Substitutions in a minibinder against a Prolixibacteraceae cytidine deaminase

A methionine flanked by a glutamate and an arginine lay at the center of a largely helical site on cytidine deaminase from Prolixibacteraceae, the target of an 83-residue minibinder. All complexes described here were modeled, and the binding outcomes were predicted from them rather than measured.

Target sequence: MKTKEIKISISEFEKLDELPSVDQELTMQARASALLAYAPYSNYHVGTALRLADGTIVTGNNQENASSPLGTCAERAAIFWANANYPAVPIETIVVTAIDQNGNPAANVSPCGACRQVMLESQHRFQKPIRVILDSSNKIEVLDNVNGLLPLSFNGNSLKSIV

Starting binder: AGILTPAQQKAKQKKQVRALLKKVQKQKASGKVNKEQIIKQLKSINFDNVKSMIDEQIEMIRKGNPVAIKALIKILEALLKQP

At the start, binder helix 4 lay along target Glu25, Met28, Gln29, Ala32, Leu35 and Leu36, while helix 3 formed salt bridges to target Asp17 and Arg31. Each binder mutant was made from, and compared with, the best design so far.

Val67His, in the loop between helices 3 and 4, had a positive predicted effect and was kept. Valine had rested against target Ser21; histidine also reached Val22 and hydrogen-bonded to Glu25. This wider reach may have helped, as may new contacts elsewhere, including binder Gln57 against target Met28.

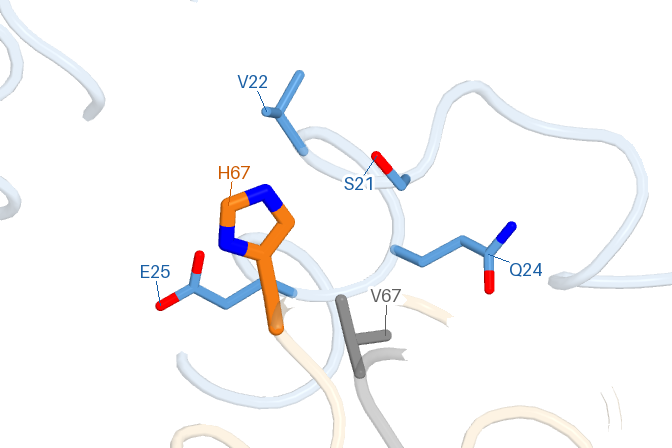
Val67His is shown near target Ser21, Val22 and Glu25, with the old side chain gray, the new one orange and target residues blue. These views use one predicted model apiece and draw its polar contacts as dashes; the text follows the consensus of the predictions, so the two can differ.

Glu56Arg with Pro66Met was expected to give a much weaker binder, and no reliable complex emerged. Glu56 on helix 3 had formed a salt bridge with target Arg31, so arginine probably replaced attraction with repulsion. The loop substitution, near target Ser21, could also have contributed.

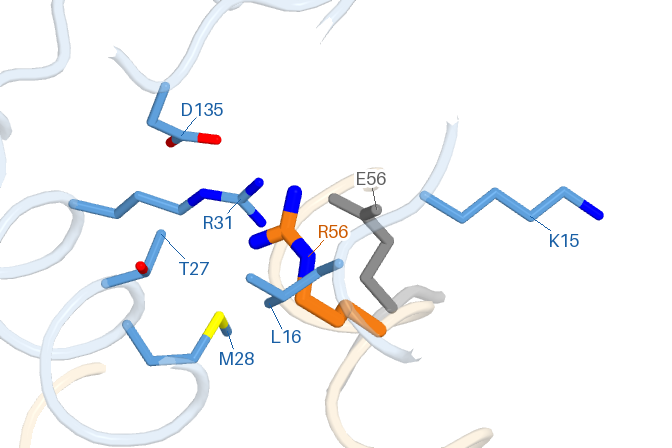
Glu56Arg is overlaid on the earlier pose near target Leu16 and Arg31.

For Met53Ser, Gln57Arg, Asn65Leu and Lys74Ser together, the predicted effect was strongly negative. The original residues had contacted target Arg31, Met28, Gln24 and Gln29, respectively. Serines offer less packing surface and leucine cannot replace asparagine's side-chain hydrogen bonds, but the binder's placement was too uncertain to establish a cause.

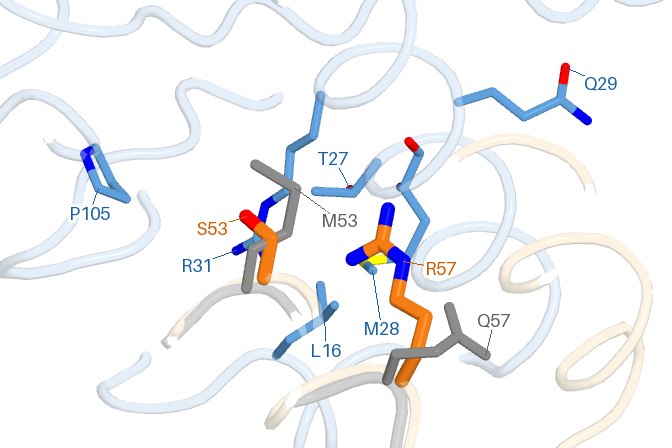
Met53Ser and Gln57Arg are overlaid on the earlier pose near target Met28 and Arg31.

The mutant carrying Val17Ile, Gln57Leu, His67Ile and Ala71Gly was expected to be a stronger binder and became the best design so far. Leu57 on helix 3 gave target Met28 a nonpolar partner, while Gly71 on helix 4 only grazed it. Ile67 gave up the hydrogen bond to target Glu25, and Ile17 on helix 1 made no lasting target contact. Binder Met60 shifted from target Gln24 to Leu16, and binder Ile75 gained contact with Leu35. Removing the methyl group at 71 may have let the helices settle differently, although no substitution was isolated.

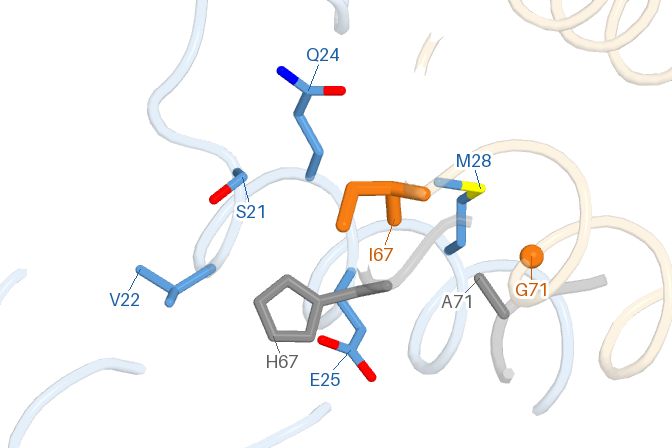
His67Ile and Ala71Gly appear with target Ser21, Gln24, Glu25 and Met28.

Pairing Leu57Phe with Gln82Lys had a large negative predicted effect. Phenylalanine still met target Met28, but Lys82, in the C-terminal loop, lost glutamine's hydrogen bond to the backbone of target Leu35. Binder Lys74 also left target Gln29. Either the lost bond or the ring's bulk could have been responsible.

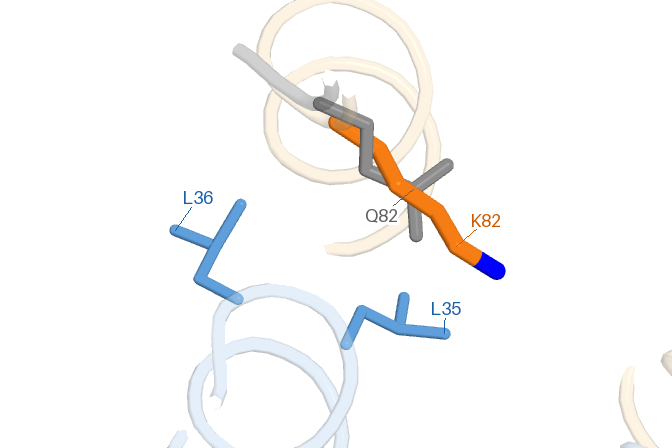
Gln82Lys is shown beside target Leu35 and Leu36.

A far weaker binder was expected from Asn49Lys with Gly71Arg, which could not be placed reliably. Loop residue Asn49 had hydrogen-bonded to the backbone of target Gly103, and Gly71 had faced Met28. Losing that bond and crowding the methionine were both plausible causes.

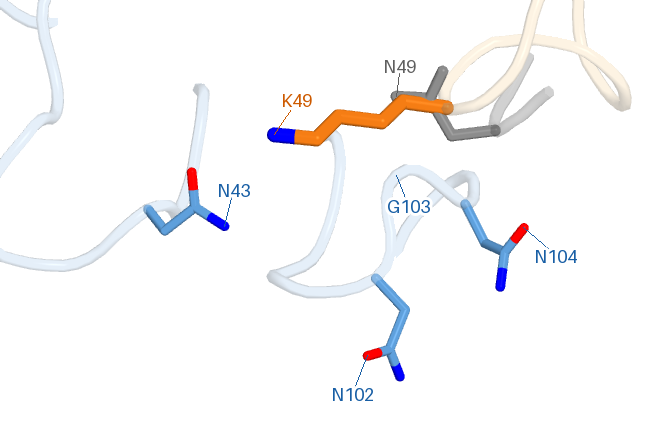
Asn49Lys appears near target Asn102, Gly103 and Asn104.

The predicted effect of Ile67Val with Lys74Val was positive, and both were carried forward. The restored Val67 sat against target Gln24 and Glu25, which isoleucine had only brushed. Val74 on helix 4 preserved the contact with target Gln29. Compact nonpolar side chains may have fitted more neatly against the carbon portions of these polar residues.

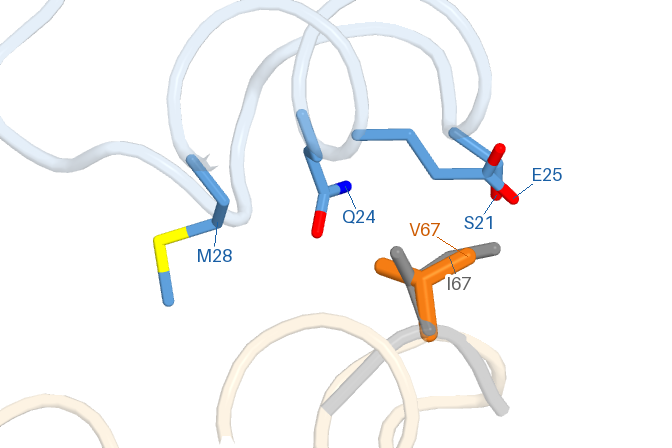
Ile67Val is shown with target Ser21, Gln24, Glu25 and Met28.

Ala78Gly with Lys81Arg left predicted binding about the same, and neither was kept. On helix 4, glycine gave up most of alanine's contact with target Ala32, Leu35 and Leu36, while arginine lay against Leu36 as lysine had. New packing by binder Ile75 and Gln82 may have compensated.

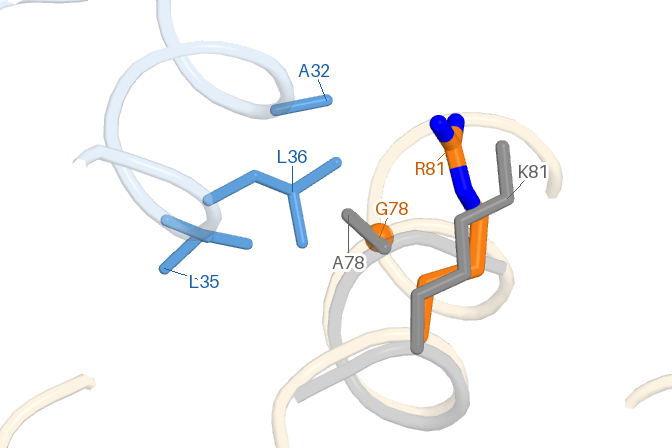
Ala78Gly and Lys81Arg appear with target Ala32, Leu35 and Leu36.

Leu57Ile alone had a neutral predicted effect and was not adopted. Both isomers contacted target Met28, suggesting that the branching of this aliphatic side chain mattered little.

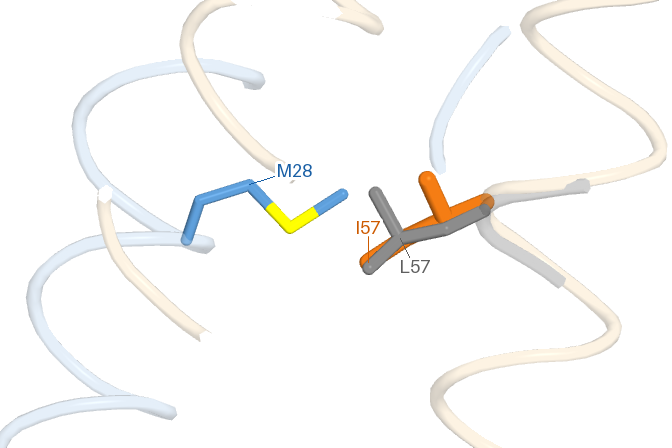
Leu57Ile is shown beside target Met28.

The mutant with Glu56Gln and Gln82Val was expected to be a weaker binder. The salt bridge to target Arg31 became a hydrogen bond, and Val82 touched target Leu35 without bonding to its backbone. Binder Ile75 also lost Leu35. Giving up either the charge pair or the backbone bond could explain the decline.

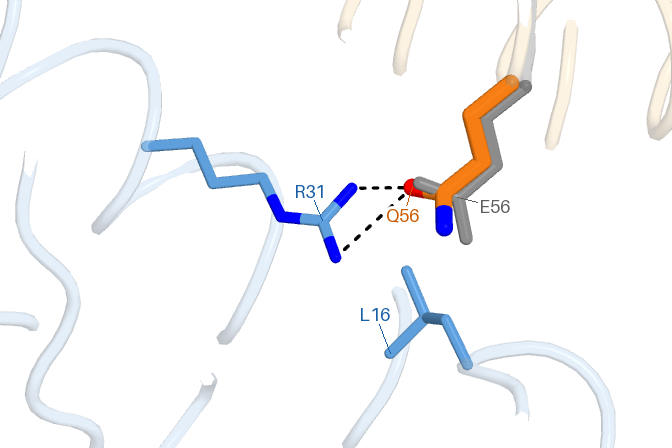
Glu56Gln appears with target Leu16 and Arg31.

Combining Glu56Met, Leu57Phe, Ile75Tyr and Gln82Asn had a strongly negative predicted effect. Methionine could not form the salt bridge to target Arg31, although the other three residues retained their partners. Binder Met60 lost target Leu16, and Ala78 lost target Leu35 and Leu36, perhaps because the aromatic rings held the helices away.

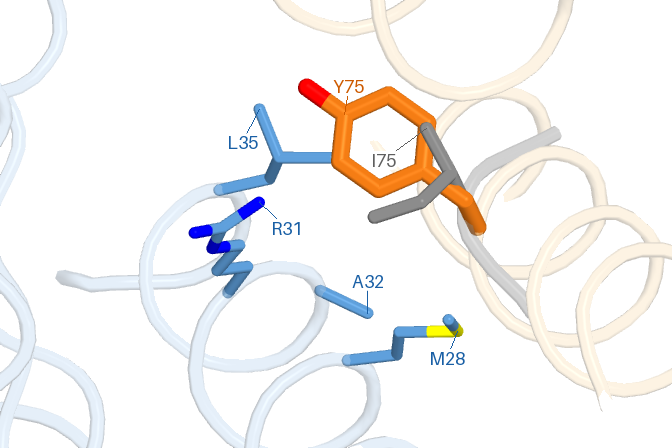
Ile75Tyr is shown among target Met28, Arg31, Ala32 and Leu35.

With Ser52Glu, Gly71Val, Val74Lys and Lys81Gln, the design was expected to be a much weaker binder. Glu52 on helix 3 gained packing against target Pro105, and Val71 against Glu25 and Met28, while positions 74 and 81 kept their partners. However, binder Met60, Val67 and Ile75 lost target Leu16, Gln24 and Arg31, respectively, consistent with Val71 acting as a wedge.

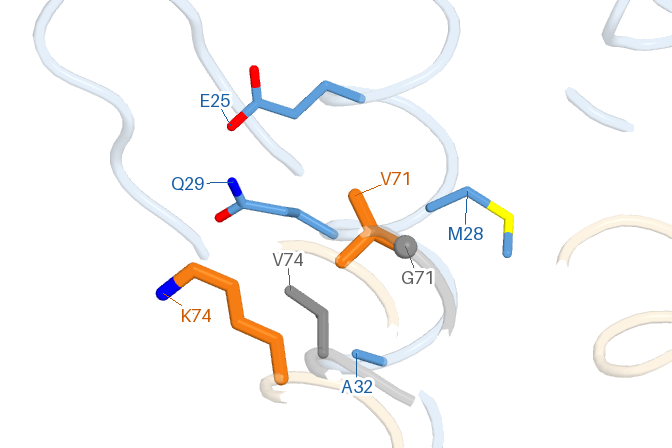
Val74Lys and Gly71Val appear with target Glu25, Met28 and Gln29.

Lys63His with Lys70Arg made little predicted difference and was not retained. Arg70 on helix 4 preserved the salt bridge to target Glu25. His63 on helix 3 lost both an attraction to target Asp17 and a repulsion from target Lys15, changes that may have canceled.

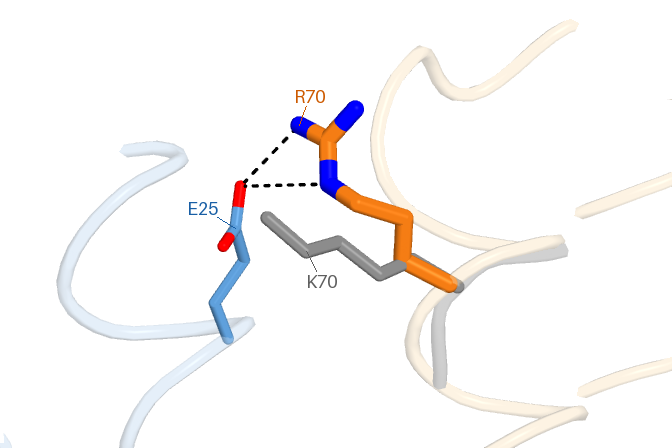
Lys70Arg is shown beside target Glu25.

Predicted binding was essentially unchanged by Leu57Val, so leucine stayed. The shorter valine only skimmed target Met28, and binder Ile75 lost its packing, while binder Asn49 gained a hydrogen bond to the backbone of target Gly103. The contacts did not readily explain why the losses cost so little.

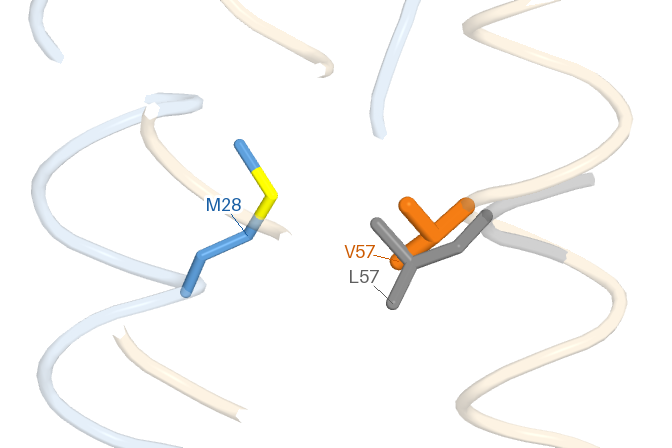
Leu57Val appears next to target Met28.

Ala78Val had a negative predicted effect. Valine retained target Ala32, Leu35 and Leu36, but nearby binder Ile75 lost target Arg31 and Leu35. The added bulk apparently disturbed the seating of helix 4, despite new contacts from binder Val50 and Ser52.

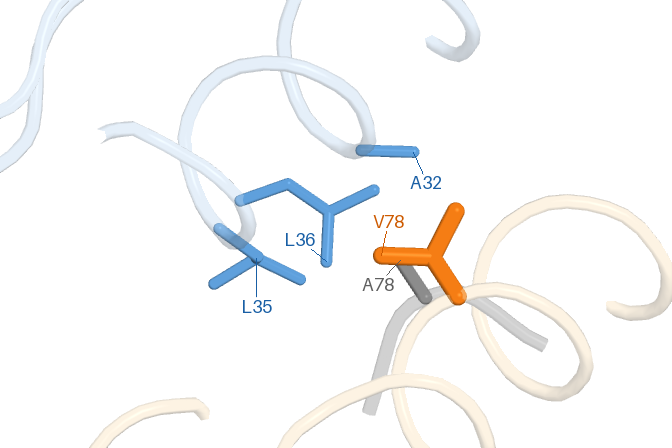
Ala78Val is shown with target Ala32, Leu35 and Leu36.

Ser52Val, Asn65Phe, Gly71Phe and Val74Ile together were expected to yield a far weaker binder. Val52 met target Pro105 and Ile74 kept Gln29, while Phe65 traded a hydrogen bond to target Gln24 for contact with Asp17. Phe71 spread over target Gln24, Glu25 and Met28, and binder Val67 and Met60 lost their packing. The ring at 71 may have displaced its neighbors.

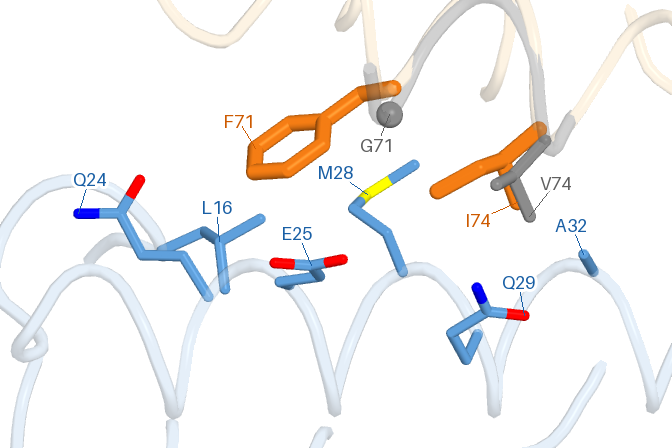
Val74Ile and Gly71Phe appear with target Gln24, Glu25, Met28 and Gln29.

For Pro66Tyr with Gly71Arg, the predicted effect was sharply negative, with no dependable binding geometry. Both original residues had only lightly touched the target, at Ser21 and Met28. Arginine probably lacked room against the methionine, though tyrosine could also have reshaped the loop.

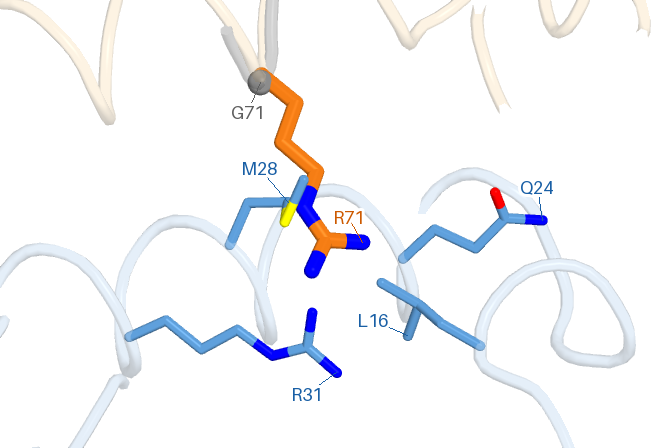
Gly71Arg is overlaid on the earlier pose near target Gln24, Met28 and Arg31.

The single mutant Ala78Phe was expected to be a much weaker binder. Its ring contacted target Ala32, Ser33 and Leu36, but both it and binder Ile75 lost target Leu35. Together with the milder decline for valine, this suggested a size limit at position 78.

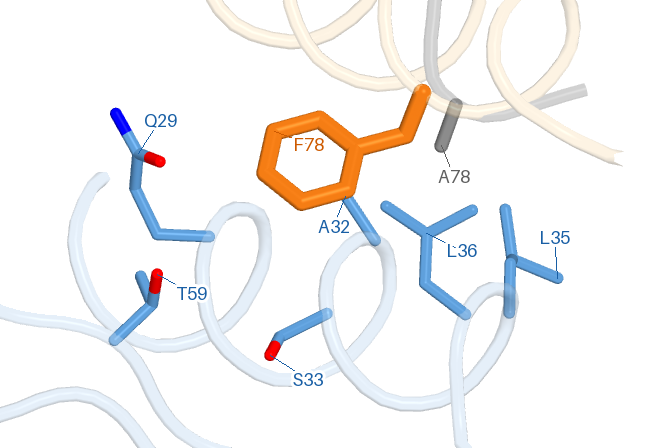
Ala78Phe is shown among target Ala32, Ser33, Leu35 and Leu36.

The best design overall came from the Ile67Val and Lys74Val mutant and was expected to be a far stronger binder than the starting design. Its net substitutions were Val17Ile, Gln57Leu, Ala71Gly and Lys74Val.

Final binder: AGILTPAQQKAKQKKQIRALLKKVQKQKASGKVNKEQIIKQLKSINFDNVKSMIDELIEMIRKGNPVAIKGLIVILEALLKQP

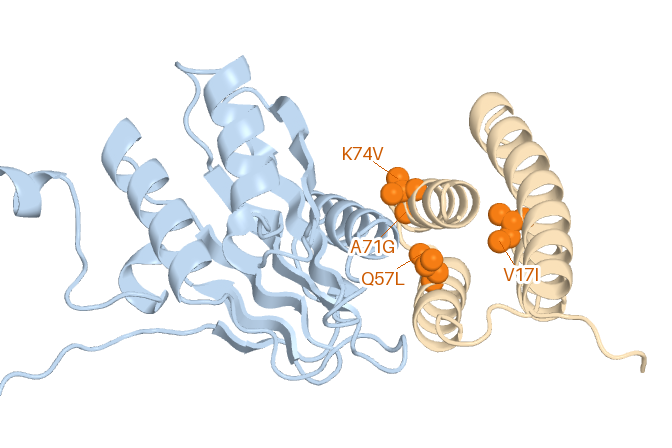
The final complex is shown with the target pale blue, the binder pale orange and side chains differing from the start as orange spheres.

The predictions favored a compact nonpolar binder face against the target helix: an aliphatic residue at 57 and glycine at 71 beside target Met28, Ile75 against Arg31, Ala32 and Leu35, and alanine or glycine at 78 beside Leu35 and Leu36. Valines at 67 and 74 were favored as a pair, and Met60 covered target Leu16. Around this core, the favored designs retained an acid at 56 for target Arg31, a base at 70 for Glu25, and amides at 65 and 82 for Gln24 and the Leu35 backbone. The predictions disfavored enlarging position 78. They also disfavored bulk at 71, aromatic rings at 57 or 75, and loss of the polar interactions at 56, 65 and 82, although that evidence came only from combined substitutions.